Engineer: Which surface of the target does the binder cover?

Analyst: It covers one face of a helix near the N-terminus of a cytidine deaminase from Flavobacteriales, along with the segment leading into that helix and a neighbouring strand and loop. All structures and outcomes here come from a prediction model, so real binding may differ.

Engineer: The target sequence is: MIQRIERSFHLEEWRADELPPSDLELLQSAHNACQSAYSPYSKFNVGSSVRLASGTIVAGSNQENSAYPSGLCAERVAFFAAGAQHPDDPIVAAAVVTDSTMPVLDFSPCGGCRQVMLETEDRQGAPIRFLMQTGASNVLVSANVSQFLPLSFKLPAHRNP

The binder is a nanobody, and its starting sequence is: QVQLQESGGGLVQAGGSLRLSCAASRSLSSFFKMNWYRQPPGMQRELVATINFFGRIEYADSVKGRFTISRDRARNTVYLQMNSLKPEDTGVYYCNAVEPIPGQNRLADYWGQGTQVTVSS

Folding the sequences together gives this model.
């Protein structure tokens, strides 16, 4: 017998002015972070922000490098900074934006960022609400970040002390 | 706190133009949106124009094609260019700014004191 395995992917699309105020704060922080992007190679500014359970917001922007693998996406800058600066304060929401006009469905986290965000969500045991926007577009909202990796790499939990 | 100062109001003949200014005491990048409202004599305050943080602009139907909202981020100033003015445009015009309150899933709004616009026939 052949079994089919299906995974569904669902996003909400919101007008920005209809979002809850906490989402607006997060998006503004992400958009403001685009100003500090270092993007001489792509000319493409990306900002990201995370909100911690405490209410603290940590922002990041893409930091490119002439040795491309040495660069870091805005999302990972924000996620790693949050982890380093606030190790006991979980991430409850995140946003990624660009100041460029493009279809928002063409603007999603890269694979490396999806893996970082998914592991963060798994480690916390609680979902991370995720917002995406390009320029002044409508905002795409995911209830969690694990949807971006329908199948993912995870190490077995057998190493429990 | 936040202070908003309107200027540019006055008396003008029908068909004329006025440009209102609203200077904010803080960076416009902290506000989710900036609005122009007006209160005609004996009537409730009504929204005239909106520009939000992301650049989306909306107008009341009664002013579309005649009024233009704009902003100058460097000067922390929002403008309302009012052309082809009619006696019905008479009222007190208010600048309004709206921002998320940090860490408190709520909005705060700030109002200027208003500037009088009078359009005579």
């Amino acid at each position: 017998m052949i079994q089919r395995i299906e995974r569904s992917f669902h996003l909400e699309e919101w007008r920005a002015d209809e979002l809850p105020p906490s989402d607006l704060e997060l998006l503004q922080s992400a958009h403001n972070a685009c100003q500090s992007a270092y993007s001489p190679y792509s000319k493409f500014n990306v900002g990201s922000s995370v909100r911690l359970a405490s209410g603290t917001i940590v922002a990041g922007s893409n930091q490119e490098n002439s040795a491309y693998p040495s660069g870091l996406c805005a999302e990972r800058v924000a996620f790693f900074a949050a982890g380093a600066q606030h190790p006991d304060d979980p991430i409850v929401a995140a946003a990624v934006v660009t100041d460029s006009t493009m279809p928002v469905l063409d603007f999603s986290p890269c694979g490396g960022c999806r893996q970082v965000m998914l592991e963060t969500e798994d480690r916390q045991g609680a979902p991370i609400r995720f917002l995406m926007q390009t320029g002044a577009s409508n905002v795409l909202v995911s209830a969690n970040v694990s949807q971006f990796l329908p199948l993912s790499f995870k190490l077995p939990a057998h190493r429990n002390p | 706190q936040v202070q908003l100062q309107e200027s540019g109001g006055g008396l003008v003949q029908a068909g004329g133009s006025l440009r209102l200014s609203c200077a904010a005491s803080r960076s416009l990048s902290s506000f989710f949106k900036m609005n122009w409202y007006r209160q005609p004599p004996g009537m409730q305050r009504e929204l005239v124009a909106t520009i939000n943080f992301f650049g989306r602009i909306e107008y009341a139907d009664s002013v579309k094609g005649r009024f233009t909202i704009s902003r100058d981020r460097a000067r922390n100033t929002v403008y309302l260019q009012m052309n082809s003015l009619k006696p019905e445009d008479t009222g007190v015009y208010y600048c309004n700014a709206v921002e998320p309150i940090p860490g408190q899933n709520r909005l705060a709004d700030y109002w200027g004191q208003g500037t009088q616009v009078t359009v005579s026939s």

Numbering is sequential along each chain, with no antibody scheme. What happens to binding when the binder carries Ser29Arg?

Analyst: Binding is predicted to improve. Ser29, in CDR1, only grazes the target's Gln28 and Asn32. Arginine packs against the target's Asn32 and Gln35 and hydrogen-bonds to the Asn32 side chain and the His31 backbone, while its own backbone bonds to Gln28 and Asn32. Nearby, a backbone bond to Gln28 passes from the binder's Phe31 to Ser30. A long hydrogen-bond donor seems to suit this amide-rich stretch of helix. This mutant becomes the best design so far.

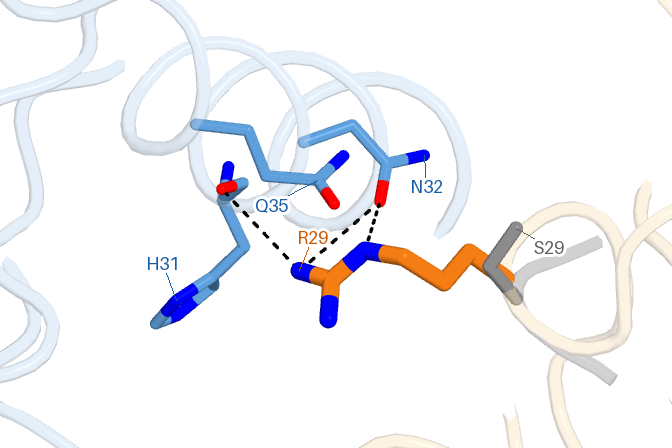
Ser29Arg beside the target's His31, Asn32 and Gln35, with the old side chain gray, the new one orange and target residues blue. These views use one predicted model apiece and draw its polar contacts as dashes; the text counts only contacts that most of the models share.

Engineer: Does Phe54Ile undermine what that design does well?

Analyst: Yes, it is predicted to be far worse, with no reliable placement on the target. Phe54, in CDR2, packs against the target's Ala16, Leu27, His31, Gln133 and Ala136, bridging the helix and the neighbouring strand and loop. Isoleucine is also hydrophobic, but it is shorter and branched, and probably cannot cover the same area.

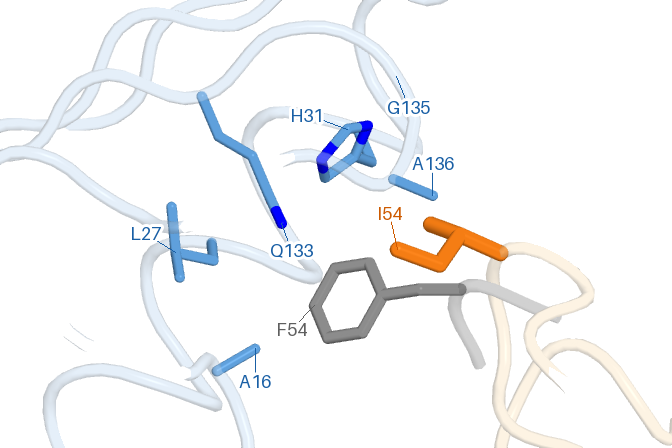
Phe54Ile with the target's Ala16, Leu27, His31, Gln133, Gly135 and Ala136.

Engineer: How does Phe53Tyr/Gly103Arg change affinity?

Analyst: Predicted affinity drops sharply, and the binding mode becomes uncertain. Phe53, in CDR2, rests on the target's Gln28, His31 and Asn32, while Gly103, in CDR3, makes a backbone hydrogen bond to its Glu25. Arginine might seem a good partner for glutamate, but replacing glycine can restrict a loop's shape. This mutant cannot tell us which mutation is responsible.

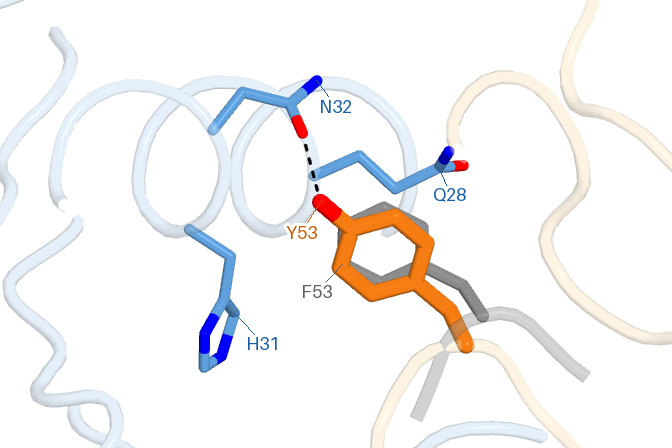
Phe53Tyr with the target's Gln28, His31 and Asn32.

Engineer: What happens to binding with Arg29Ser/Ile57Thr?

Analyst: It is expected to deteriorate greatly, and no dependable complex emerges. Returning to serine removes the side chain that reaches the target's His31, Asn32 and Gln35. The starting design docks with that serine, though, so Ile57Thr may contribute too. Ile57, in CDR2, has no steady target contact, so the contacts leave its role unexplained.

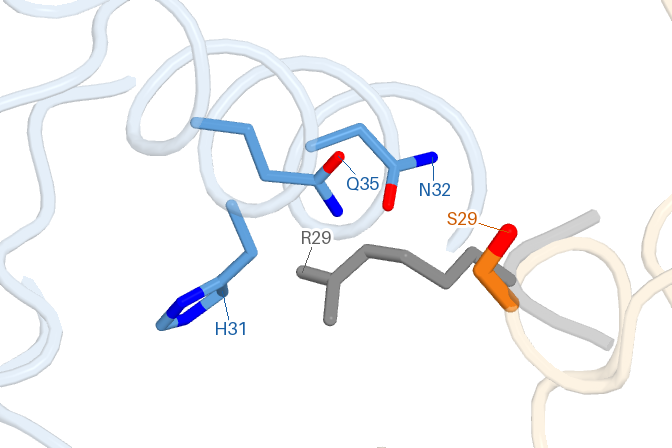
Arg29Ser with the target's His31, Asn32 and Gln35.

Engineer: Does Pro100Trp/Ile101Leu undermine the best design so far?

Analyst: Yes, severely in the prediction, which finds no convincing fit. Both positions are in CDR3, where Pro100 packs against the target's Leu24 and Glu25, and Ile101 just brushes Glu25. Tryptophan may be too bulky so close to the helix, although its effect cannot be separated from the leucine's.

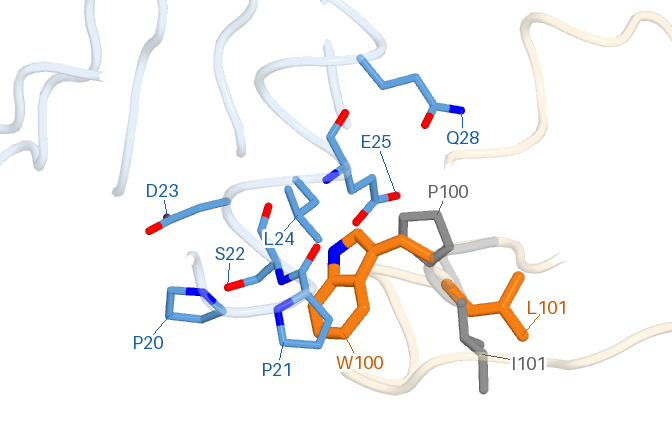
Pro100Trp/Ile101Leu laid onto the earlier design's pose, near the target's Pro21, Leu24, Glu25 and Gln28.

Engineer: How does Phe31His/Asn52His change affinity?

Analyst: The model predicts much lower affinity and cannot place the binder with confidence. Phe31, in CDR1, hardly meets the target's Gln28, and Asn52, in CDR2, makes no lasting contact. Such sparse contacts don't explain the loss. One or both residues may support the shape of the binding loops.

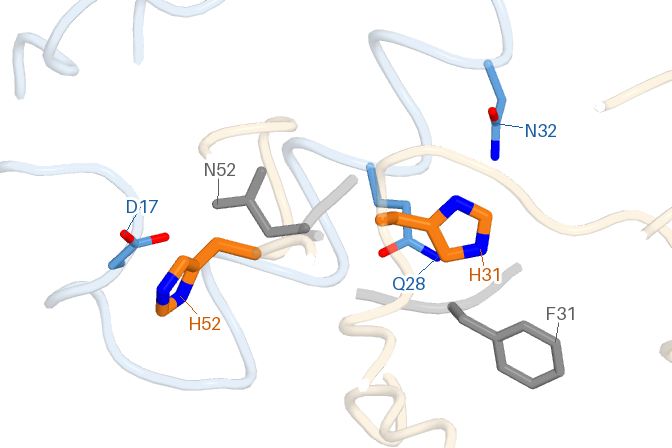
Phe31His/Asn52His laid onto the earlier design's pose, near the target's Asp17, Gln28 and Asn32.

Engineer: What happens to binding when the binder carries Phe32Tyr?

Analyst: Predicted binding stays about level. The CDR1 ring packs against the target's Asp17 and Leu24 either way, and tyrosine adds a hydrogen bond to the Asp17 backbone. That bond may only repay the cost of taking a hydroxyl out of water. The best design so far still carries only Ser29Arg.

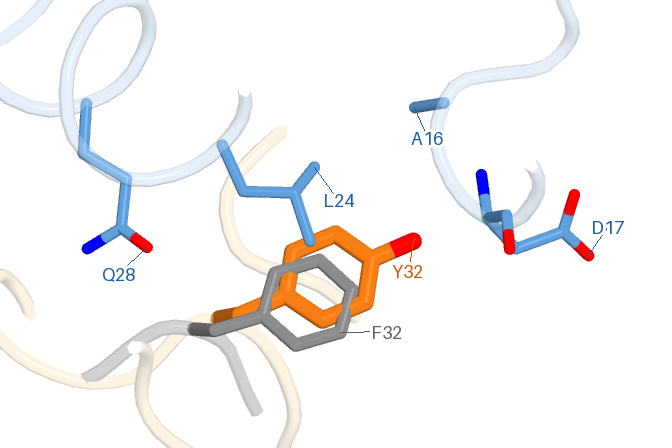
Phe32Tyr with the target's Ala16, Asp17, Leu24 and Gln28.

Engineer: Does Pro100Val undermine what that design does well?

Analyst: No, it is predicted to build on it. Valine keeps proline's packing against the target's Leu24 and Glu25 and also reaches its Pro21. A compact hydrophobic group seems to fit this end of the helix. The gain comes even though the binder's Arg29 and Ser30 lose their backbone bonds to the target's Gln28, and Arg29 stops packing against Asn32. Ser29Arg/Pro100Val is now the best design so far.

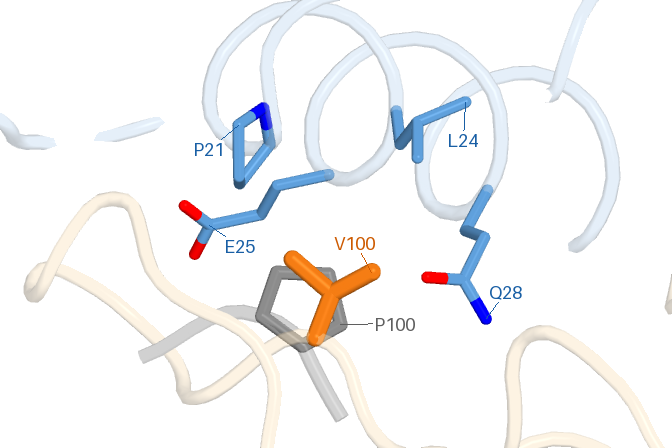
Pro100Val with the target's Pro21, Leu24, Glu25 and Gln28.

Engineer: How does Phe54Trp/Gly103Pro change affinity?

Analyst: It is expected to lower it greatly, leaving no trustworthy binding mode. Tryptophan may overfill the space that Phe54 occupies between the target's Leu27, His31 and Ala136. Proline restricts the backbone and lacks an amide hydrogen, so it could disrupt Gly103's bond to the target's Glu25. Either mutation could be responsible.

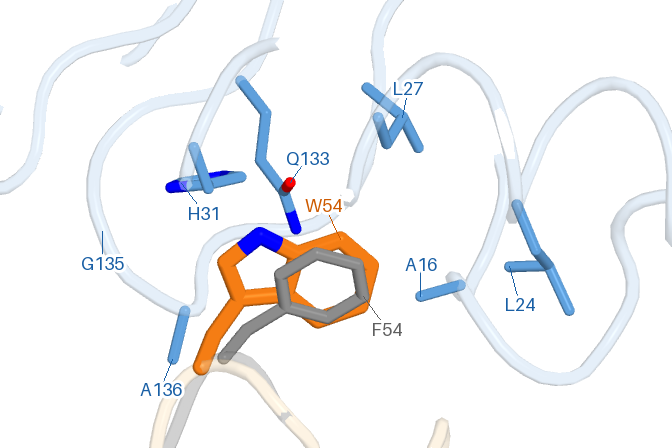
Phe54Trp laid onto the earlier design's pose, near the target's Ala16, Leu27, His31, Gln133 and Ala136.

Engineer: What happens to binding with Asn105Leu?

Analyst: Predicted binding deteriorates a great deal. Asn105, in CDR3, packs against the target's Pro21 and hydrogen-bonds to the backbone of Ser22. Leucine does neither and simply leans on Ser22. The binder's Arg29 regains its backbone bond to the target's Gln28, without rescuing the mutant. Backbone groups at the start of a helix are often exposed, which may explain the preference for a polar partner here.

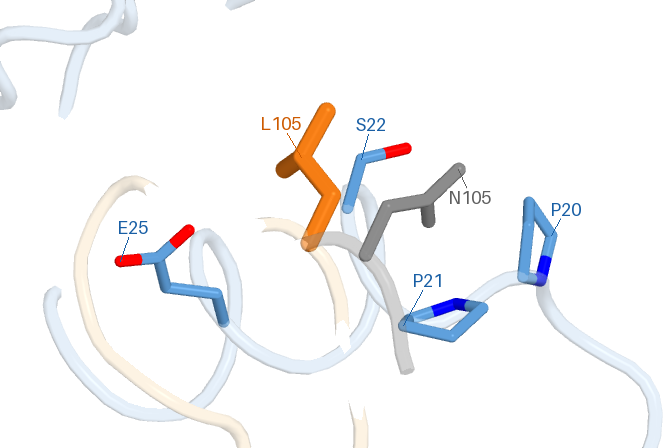
Asn105Leu with the target's Pro20, Pro21, Ser22 and Glu25.

Engineer: Does Phe32Leu/Asn105Trp undermine the best design so far?

Analyst: Yes, the predicted loss is large, and the binder has no clear position on the target. Leucine removes the ring lying against the target's Asp17 and Leu24, while tryptophan replaces the small amide that bonds to its Ser22. This is consistent with a need for that amide, but neither mutation is isolated.

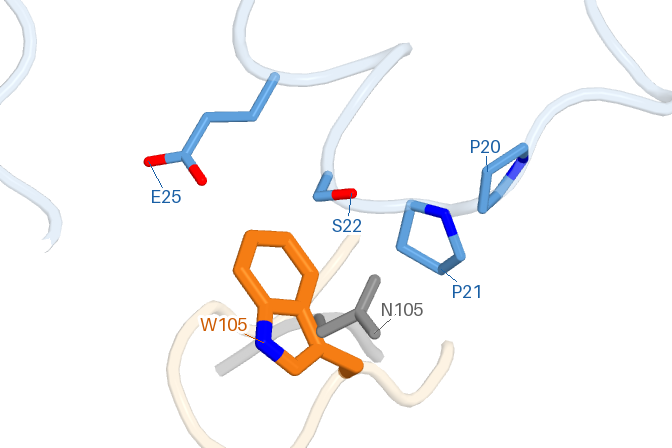
Asn105Trp laid onto the earlier design's pose, near the target's Pro20, Pro21, Ser22 and Glu25.

Engineer: How does Phe54Ile change affinity now that Val100 is present?

Analyst: It again lowers predicted affinity sharply, though this time there is a complex to inspect. Isoleucine still meets the target's His31 and Ala136 but loses Ala16, Leu27 and Gln133. The binder's Arg29 also trades a hydrogen bond to the target's Asn32 for a backbone bond to Gln28. The shrunken contact supports the idea that the ring's reach matters as well as its hydrophobicity.

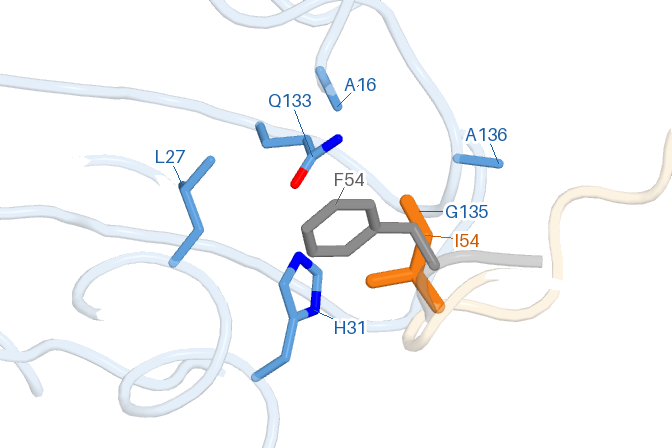
Phe54Ile with the target's Ala16, Leu27, His31, Gln133, Gly135 and Ala136.

Engineer: What happens to binding with Phe32Tyr/Phe53Tyr?

Analyst: Binding is expected to improve. Tyr32 keeps its packing against the target's Asp17 and Leu24 and hydrogen-bonds to both the backbone and side chain of Asp17. Tyr53 stays against the target's Gln28 and His31 and adds a bond to the Gln28 backbone. The binder's Phe54 now touches Gln28 too. Both new hydroxyls appear to find partners without displacing the rings.

Phe32Tyr alone is neutral in the Pro100 design, but that different background prevents us from crediting Phe53Tyr alone. The result does suggest that Gly103Arg is the trouble in Phe53Tyr/Gly103Arg. Both tyrosines join the best design so far.

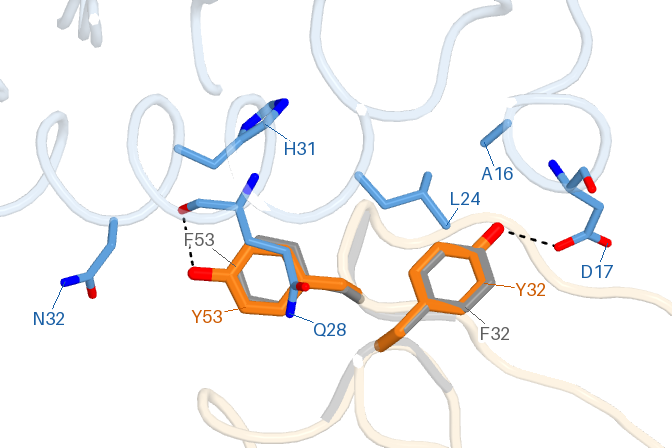
Phe32Tyr/Phe53Tyr with the target's Ala16, Asp17, Leu24, Gln28, His31 and Asn32.

Engineer: Does Tyr53Asn/Arg106Leu undermine what that design does well?

Analyst: Yes, predicted binding is weaker. Asn53 only skims the target's Gln28 and Asn32, giving up tyrosine's packing and its bond to the Gln28 backbone. The binder's Phe54 loses contact with the target's Ala136, although Tyr32 gains a backbone bond to Gln28. Position 106, in CDR3, scarcely reaches the target's Pro21 with either side chain. The missing ring is the likelier cause, though the two mutations are not separated.

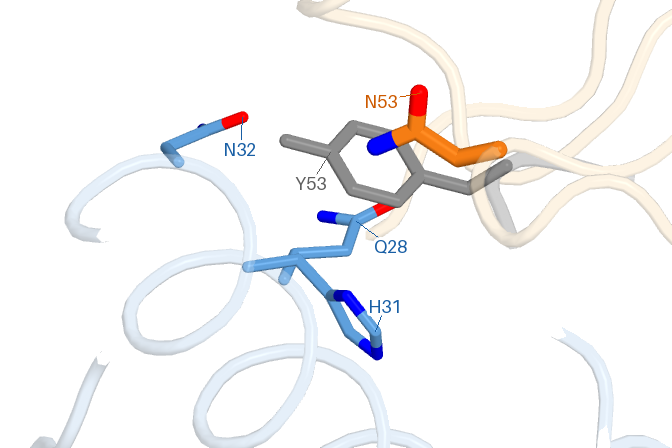
Tyr53Asn with the target's Gln28, His31 and Asn32.

Engineer: How does Val100Arg change affinity?

Analyst: Computed affinity falls steeply, with no reliable docking. Valine sits against the target's Pro21, Leu24 and Glu25. Arginine could in principle pair with Glu25, but it probably brings too much length and charge to a snug, partly hydrophobic site. Proline and valine, which both fit here, are compact and nonpolar.

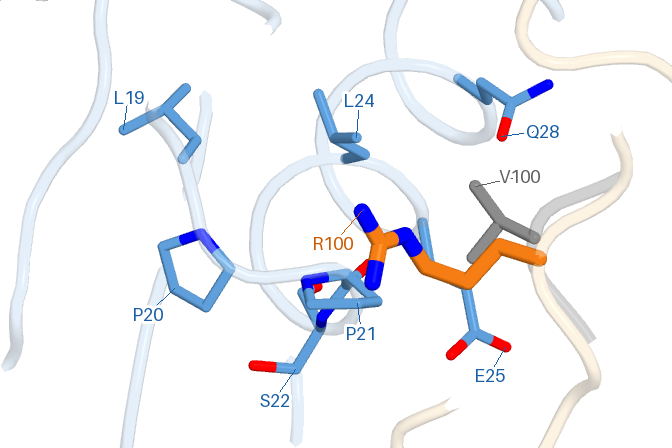
Val100Arg laid onto the earlier design's pose, near the target's Pro21, Leu24, Glu25 and Gln28.

Engineer: What happens to binding with Lys33Glu/Arg106Asp?

Analyst: It is predicted to deteriorate greatly, and the model settles on no convincing complex. Lys33, in CDR1, forms a salt bridge with the target's Asp17, so glutamate would turn attraction into repulsion. Arg106 is only marginally in contact with the target's Pro21, but aspartate adds further negative charge facing an acidic region. Both reversals could contribute.

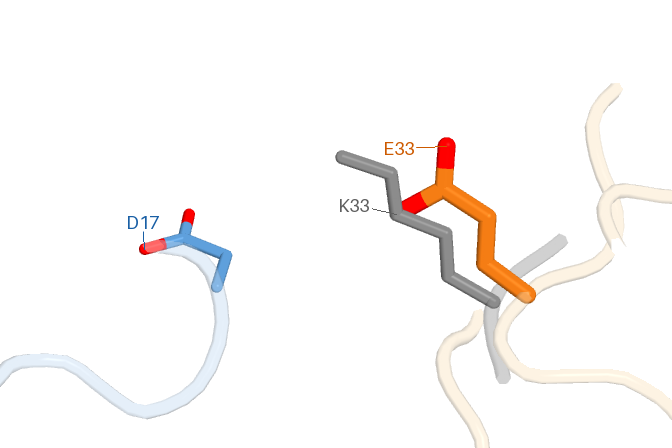
Lys33Glu with the target's Asp17.

Engineer: Does Phe54Met/Asn105Leu undermine the best design so far?

Analyst: Yes, it is expected to be far worse, and its placement is uncertain. Flexible methionine replaces the ring spanning the target's Ala16, Leu27, Gln28, His31, Gln133 and Ala136, and leucine removes the amide that bonds to its Ser22. Asn105Leu alone is already very damaging in an earlier design, so this says little about methionine itself.

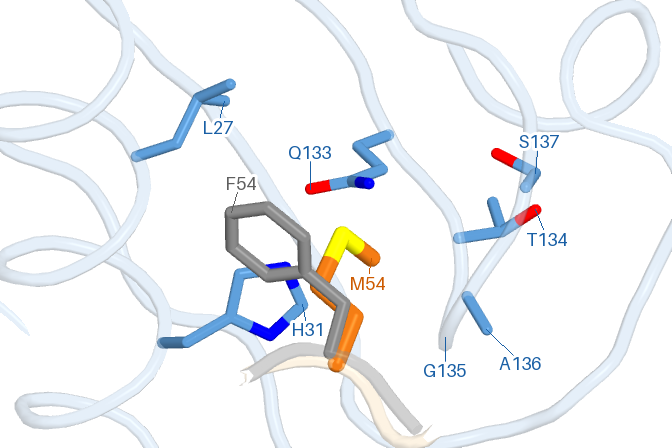
Phe54Met laid onto the earlier design's pose, near the target's Leu27, His31, Gln133 and Ala136.

Engineer: Which design is best overall?

Analyst: The one carrying Ser29Arg/Phe32Tyr/Phe53Tyr/Pro100Val. It is predicted to bind far better than the starting design, and its interface is modelled with confidence. Its sequence is: QVQLQESGGGLVQAGGSLRLSCAASRSLRSFYKMNWYRQPPGMQRELVATINYFGRIEYADSVKGRFTISRDRARNTVYLQMNSLKPEDTGVYYCNAVEVIPGQNRLADYWGQGTQVTVSS

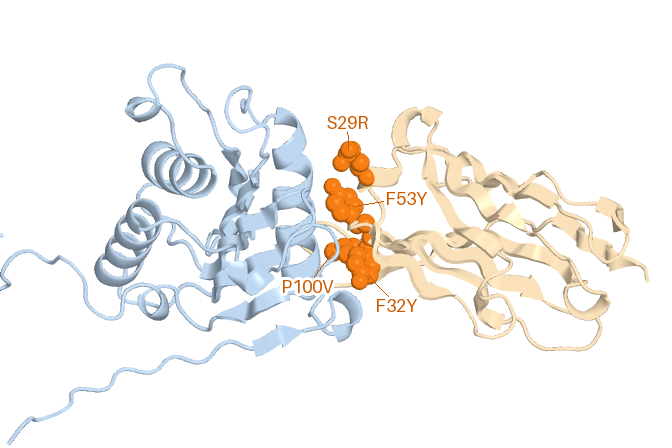
The whole final complex, with the target pale blue, the binder pale orange and the side chains that differ from the start as orange spheres.

Engineer: What does this target want from a binder?

Analyst: The predictions favor aromatic rings along the helix, with polar contacts around them. The binder's Phe54 spans the patch around the target's Leu27, His31 and Ala136, and no replacement tried matches it. Tyrosines at binder positions 32 and 53 combine packing with hydrogen bonds to the target's Asp17 and Gln28. At the start of the helix, the model prefers compact, hydrophobic Val100 against the target's Pro21, Leu24 and Glu25, and polar Asn105 beside its Ser22. At the far end it prefers long, polar Arg29, which in the final design packs against and bonds to the target's Gln35.

The final design also keeps salt bridges from the binder's Lys33 and Glu58 to the target's Asp17 and Arg15, respectively, along with Gly103's backbone bond to Glu25 and Leu107's packing against Pro21. The binder's Arg56 remains near the like-charged target Arg15, and no mutant tests that.

The clearest things to avoid in the binder, according to the predictions, are isoleucine at 54, arginine at 100 and leucine at 105. Paired mutations also argue, less firmly, against removing the rings at 32 or 53, placing tryptophan at 100, replacing Gly103, or putting negative charge opposite the target's Asp17.